# Shaping a minibinder against a Deinococcus biotin ligase

The target was biotin--[acetyl-CoA-carboxylase] ligase from Deinococcus, possibly a single domain of it. Its site comprised a strand, a neighbouring helix and nearby loops. Every structure and outcome here came from a model's prediction, not from an experiment.

Target sequence: MVAERQTNGRGRRGRAWNTAGGALACSVLLPAYPAEHLSLLPLAAGVAVQRAAGVGGLKWPNDLLAPDGRKLGGILLEVDLRGAVARRAVLGVGLNVRSAPPGAAALNEFCPGLTRAEVLGRLLGELEELLTPPLSPPQLLDAWREVNVTLGQQVRLFQGSQERLGTAQSIDASGALWVRGEDGEAFRVTAGDVALVGTLPQQK

Starting binder, 72 residues: MSELEKFAMKFLEKVEKAEKEDYDDRHVKFKHPNGFEMEFIKNKKTKTIEIIIKTPNFRFIVHLPDDDDDDD

The two are predicted to dock like this:
């Protein structure tokens, strides 16, 4: 669900790049990535974004959360399939740096004075490090595990129209989430939004 | 900090300072001898500012809102 506040009737003139808080929005045409591991790209992008932000943790599959559980940003991966021959990926990144919608958080709340330019510079470096050449799947999954705030949490998700609750247990080699349901059975989640139940614990 | 990160930050800070000045062509491009390139493009039709960052391995496109200029 996209909640978008109507723009005010008057904005600021001559907005300087780092003077009015705001989101950093980027589109990245990624280099070639092994087709058999395309499902891991959202996790790799998440790790890059978390490292660029320097704060918060990853909510599987696509969100960066502040330490207090509010959303700091997210990613969107679009894969260009032309028949069965080629796969290309365009990565969209959105980060609340100097301002955020109601109910969300901005990075400068946790790192006062942080600019969109600083975050962009960091993101460029992290994407280069993680993707040129790509980390191996085990290395990537380990990096994701180090910064996630999903595993160990009670989660809520929908399979079709049916709401399910469970405990996020692990991610597998393809990046899918395994959840232990209330009935004690584990089930695999490959896509879709997951909501964390309750407040995120303070990190030690 | 990587050389690429330092270059990007320096360019972006320059663009920030220059944004309040009148541009003749709404298009600023900066090239570094090591192959990094950055462009600033102001598009009045879409009310957006685009920053295109090119490295040997990536192209980044940064989209920023171009606010109403009533509050200069």

Each mutant was made from, and compared with, the best design so far, called the parent sequence. Residues belong to the binder unless assigned to the target.

## The paired strands

Initially, Arg59, Ile61 and His63 in the binder's fourth strand made backbone hydrogen bonds with target Leu29, Ser27 and Ala25. Side chains alternate sides along a strand, and the intervening Phe60 and Val62 faced the target's helix.

The predicted consequence of Arg59 to Thr, Val62 to Tyr and Asp67 to Glu was weakened binding. Val62 had rested on target Leu120, while Asp67 had no regular partner. Tyrosine may have been too bulky, but no reliable pose emerged to show this.

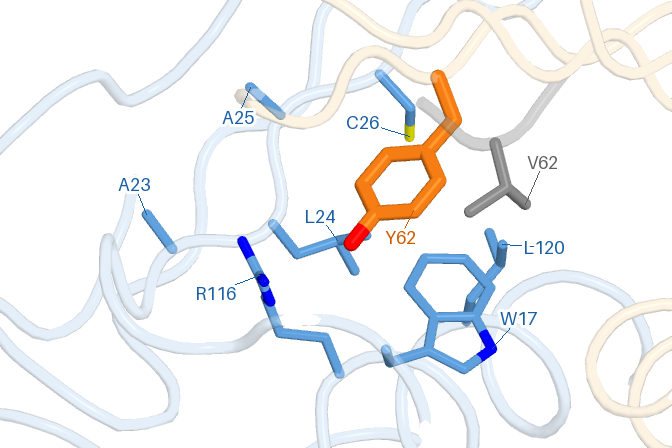
Val62 to Tyr near target Leu24, Cys26 and Leu120, with the old side chain gray, the new one orange and target residues blue. The close-ups each come from a single predicted structure, whose polar contacts are dashed; the discussion ignores those that don't recur across predictions.

The mutant with Asn57 to Leu, His63 to Phe and Asp67 to Glu showed a large loss of predicted affinity. Asn57 had touched target Thr132, and His63 had paired with target Ala25. Both ends of the strand were altered, and without a dependable pose neither could be singled out.

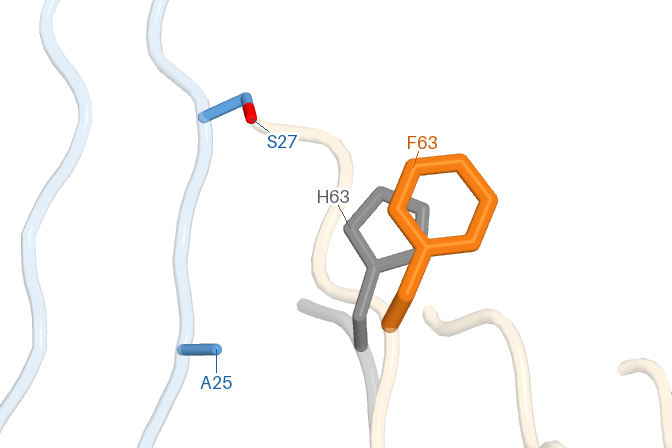
His63 to Phe, overlaid on the parent's pose, near target Ala25 and Ser27.

After Phe60 to Leu and His63 to Tyr, the modelled interface was plausibly less stable. Phe60 had nestled among target Val28, Leu123, Leu124 and Leu127. Leucine kept the hydrophobic character, but its contacts were unknown because the binder could not be placed with confidence.

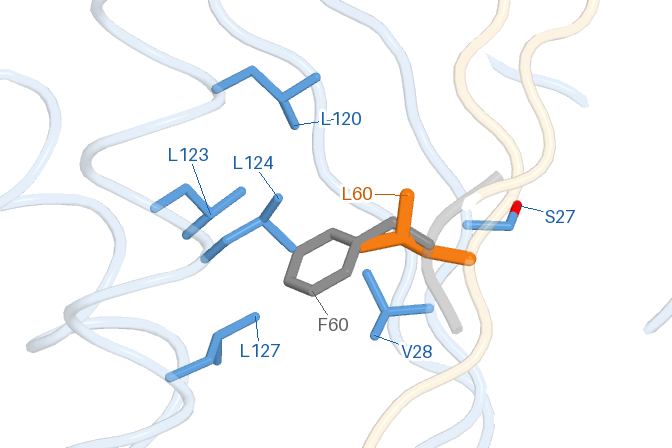
Phe60 to Leu near target Val28, Leu123, Leu124 and Leu127.

Next came Leu12 to Phe with Phe60 to Val, giving a binder predicted to be tighter than its parent. In the first helix, Phe12 kept leucine's contacts with target Ala117 and Leu120 and added target Trp17, which Phe40 also reached as the pose shifted. The smaller Val60 retained only target Val28 and Leu124. Aromatic packing around the tryptophan may have outweighed that sacrifice, though neither change was tested alone. This became the parent sequence.

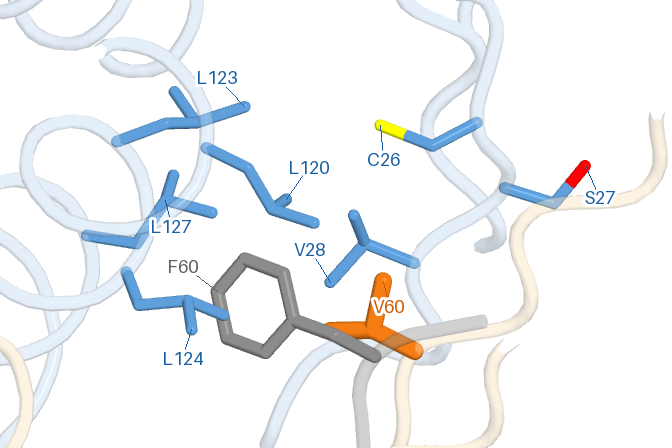
Phe60 to Val near target Val28 and Leu124.

## The first helix and the target's loops

Given Glu5 to Pro and Lys44 to Ala, predicted binding dropped. Ala44 removed a positive charge near target Arg15, but Pro5 lost glutamate's packing on target Gly121 and Arg122, and the binder sat differently. Proline lacks a backbone amide hydrogen and may also have disturbed the helix.

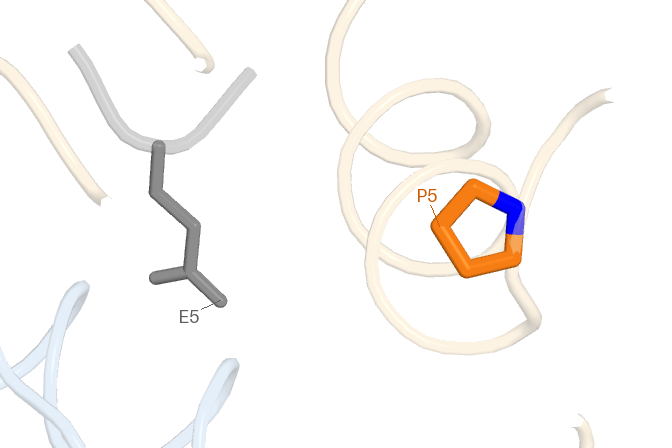
Glu5 to Pro, with the parent overlaid on the new pose.

The computed consequence of Lys47 to Gly, Asn57 to His and His63 to Tyr was greatly weakened binding. Position 47 stayed out of contact, and His57 still met target Thr132. Whereas His63 had only grazed target Ala25, Tyr63 paired with it, packed along the strand and hydrogen-bonded to target Ser27. However, Phe40 left target Trp17, suggesting that local gains came at a cost elsewhere.

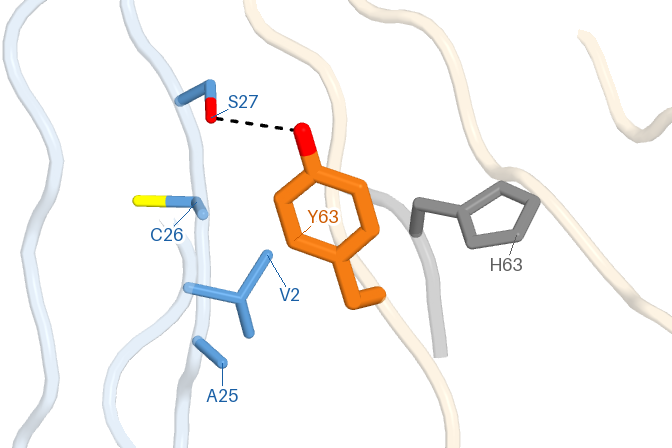
His63 to Tyr near target Ala25, Cys26 and Ser27.

Combining Glu50 to Asp with His63 to Tyr led to a large predicted affinity loss. Asp50 gained a salt bridge to target Arg10, against which Tyr63 also packed. Yet Glu5, Met9 and Phe40 parted from target Arg122, Glu118 and Trp17, respectively, apparently a poor exchange.

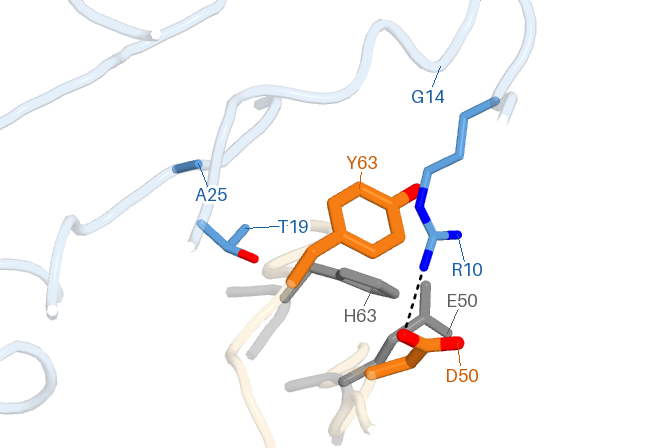
His63 to Tyr and Glu50 to Asp near target Arg10 and Ala25, with the parent overlaid on the new pose.

After Glu19 to Arg and Phe40 to His, the computed interface was plausibly less stable. Glu19 had leaned on target Ala16, whereas Arg19 merely brushed the like-charged target Arg15. Positions 40 and 51 both lost target Trp17, perhaps because the smaller, more polar histidine suited its ring less well.

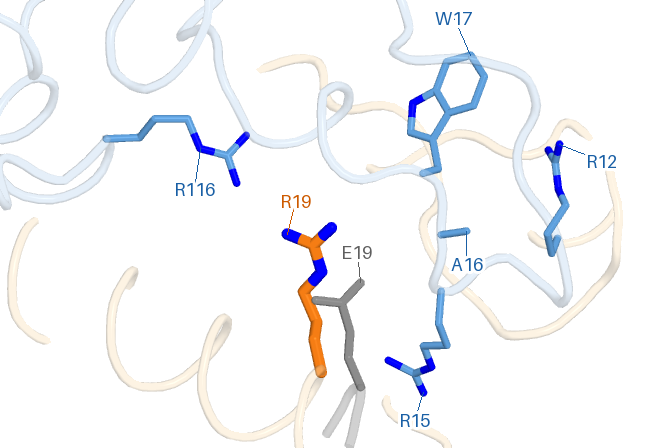
Glu19 to Arg near target Arg15, Ala16 and Trp17.

The next mutant carried Lys45 to Glu, Ile53 to Val and His63 to Tyr, and was predicted to bind far more loosely. Position 45 had no lasting contact either way. Val53, one carbon shorter, scarcely reached target Leu120 and Leu124, where isoleucine had packed. Tyr63 paired with target Ala25, but Phe12 and Phe40 both left target Trp17, so hydrophobic packing seemed to suffer in two places.

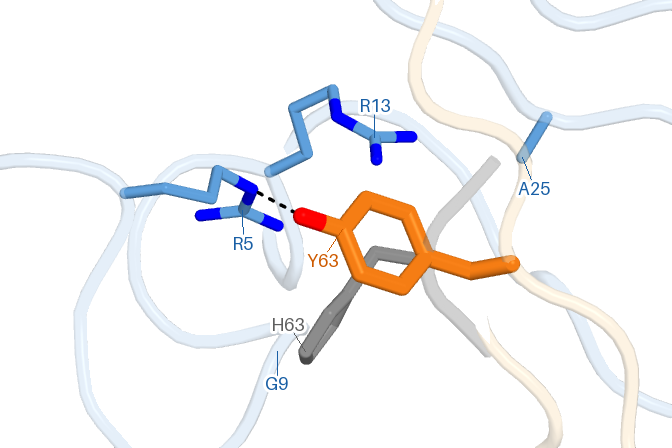
His63 to Tyr near target Arg5, Arg13 and Ala25, with the parent overlaid on the new pose.

With Glu5 to Gln and Asn57 to His, expected binding fell sharply. His57 preserved the contact with target Thr132, but Gln5 lost target Gly121 and Arg122. Glutamine resembles glutamate without its charge, so attraction to the arginine may have mattered.

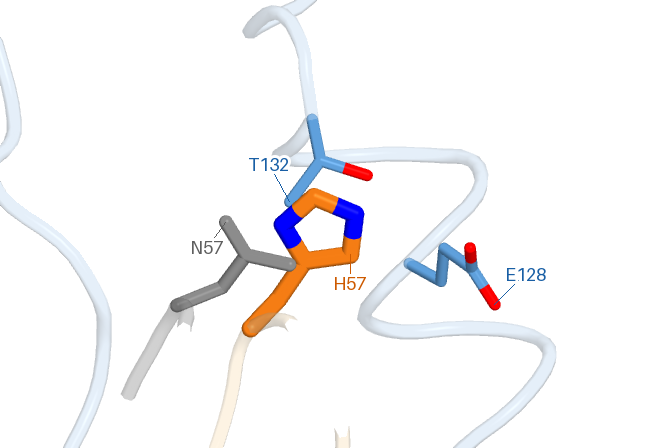
Asn57 to His near target Glu128 and Thr132.

The predicted result of Glu3 to Leu, Ala8 to Leu and His63 to Tyr was much weaker binding. Position 3 remained without a partner, and Leu8 only skimmed target Gly121, losing alanine's faint touch on target Leu124. Tyr63 hydrogen-bonded to target Ser27, but Phe12 and Phe40 again left target Trp17, probably the costlier event.

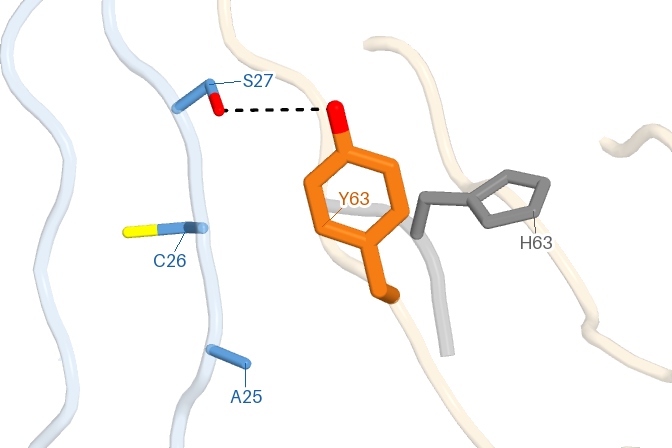
His63 to Tyr beside target Ala25, Cys26 and Ser27.

## The hydrophobic patch and its rim

The mutant with Glu21 to Val and Val60 to Ala showed a large loss of computed affinity. Glu21 had hardly reached target Arg12, whereas Val60 had packed against target Val28 and Leu124. Alanine was probably too small for that patch, although no trustworthy pose was available to check.

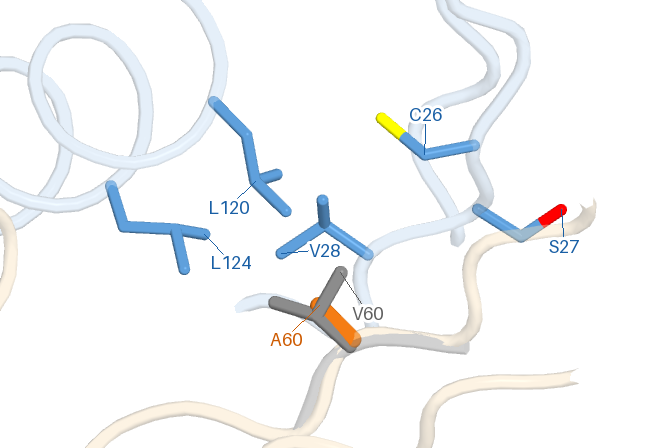
Val60 to Ala near target Val28 and Leu124.

After Glu5 to Asp and Tyr23 to Phe, the modelled interface was plausibly far less stable. The binder adopted another pose, with Asp5 away from target Gly121 and Arg122. Phe23, lacking the hydroxyl, lost tyrosine's glancing contacts with target Arg12, Arg13 and Arg15. Since aspartate kept the charge, reach may also have mattered at position 5.

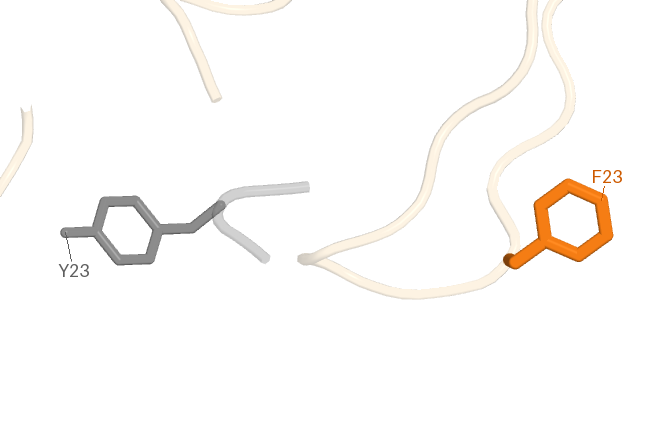
Tyr23 to Phe, with the parent overlaid on the new pose.

Next came Ser2 to Thr with Asn57 to His, giving a binder predicted to be tighter. Thr2, with its extra methyl group, packed against target Gly125, which serine had only grazed. His57 stayed on target Thr132, Val60 gained target Cys26, and Glu19 left target Ala16. His57 had also appeared in two losing mutants, so the accompanying changes seemed decisive. This became the parent sequence.

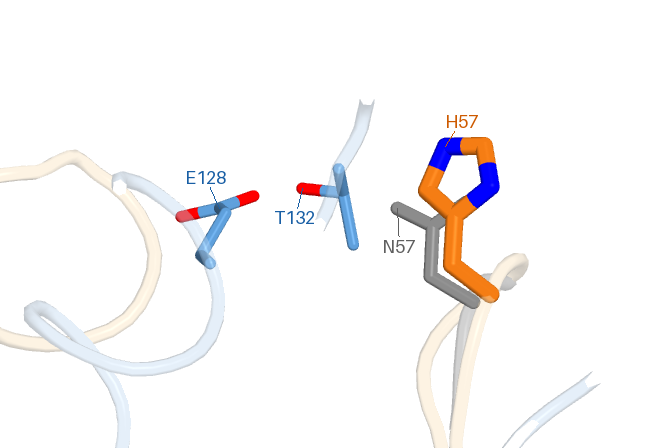
Asn57 to His beside target Glu128 and Thr132.

Given Glu5 to Gln, Lys45 to Glu and Val60 to Leu, predicted binding dropped steeply. Gln5 hydrogen-bonded to the backbone of target Gly121 but lost target Arg122, and position 45 remained unengaged. Leu60 kept target Cys26 while ceding target Val28 and Leu124 to Phe58. Thr2, Phe12 and Glu16 lost target Gly125, Trp17 and Asn18, respectively, suggesting a displaced first helix.

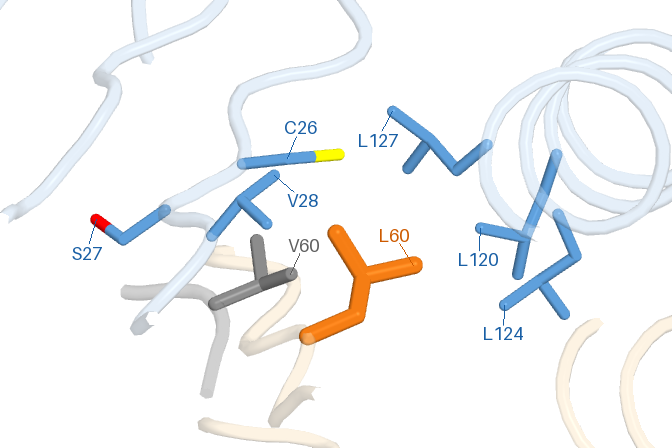
Val60 to Leu near target Cys26, Val28 and Leu124.

The modelled consequence of Glu5 to Gln, Val60 to Leu and His63 to Tyr was greatly weakened binding. Leu60 kept all of valine's partners and Tyr63 paired with target Ala25, but Gln5 only brushed the target's helix. Thr2, Phe12 and Glu16 lost the same contacts as in the preceding mutant, pointing away from poor packing at position 60 as the cause.

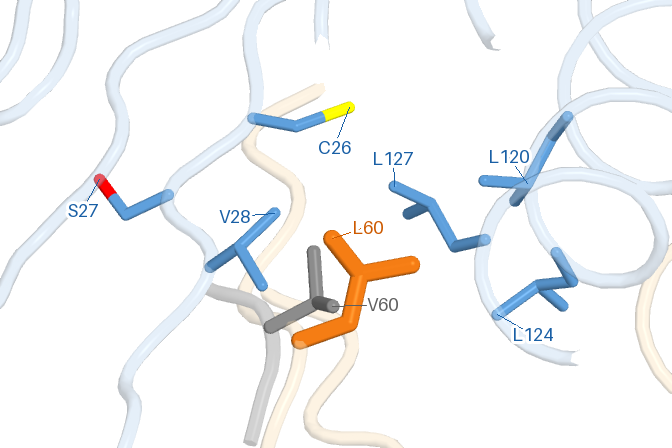
Val60 to Leu beside target Cys26, Val28 and Leu124.

Combining His27 to Asn, Arg59 to Thr and Val60 to Leu led to a predicted affinity gain. Position 27 stayed off the interface. Thr59 gave up arginine's packing on target Leu29 but kept the backbone hydrogen bond. Leu60 added target Leu120 to valine's partners. Phe58 gained target Val28 and Leu124 while leaving target Thr132, Met9 gained target Ala117, and Leu64 lost target Arg116. With Glu5 and His63 retained, leucine may have filled the patch better, though its effect was not isolated. All three changes were kept.

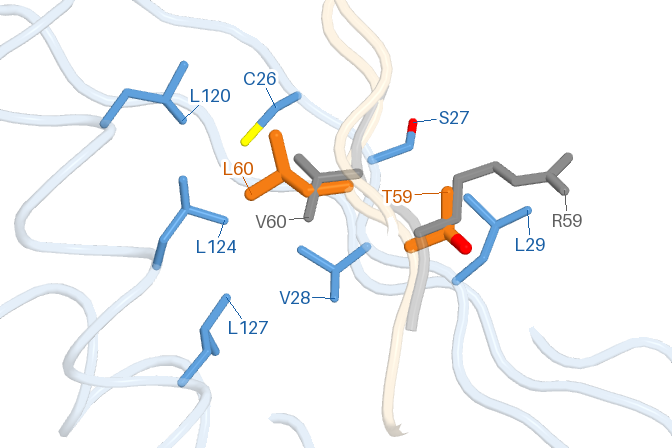
Val60 to Leu and Arg59 to Thr near target Cys26, Val28, Leu29, Leu120 and Leu124.

## The whole interface

That mutant was the best overall, with a confidently modelled interface and far better predicted binding than the start. It carried Ser2 to Thr, Leu12 to Phe, His27 to Asn, Asn57 to His, Arg59 to Thr and, by way of valine, Phe60 to Leu.

Final binder: MTELEKFAMKFFEKVEKAEKEDYDDRNVKFKHPNGFEMEFIKNKKTKTIEIIIKTPHFTLIVHLPDDDDDDD

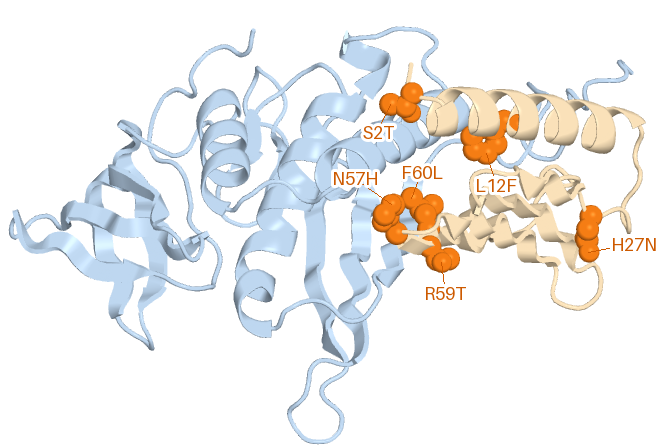
The final complex, with the target pale blue, the binder pale orange and side chains differing from the start as orange spheres.

The predictions favored backbone pairing from positions 59 and 61 to target Leu29 and Ser27, backed by hydrophobic Ile53, Phe58, Leu60 and Val62 over the patch around target Cys26, Val28, Leu120 and Leu124. They also favored phenylalanines at 12 and 40 against target Trp17, threonine at 2 against target Gly125, and glutamate at 5 beside target Arg122.

They disfavored mutants that replaced Glu5, put tyrosine at 62 or tyrosine or phenylalanine at 63, or trimmed position 53 to valine or 60 to alanine, although each of these came with other changes. Above all, they argued against gaining a local hydrogen bond or salt bridge at the expense of packing around target Trp17.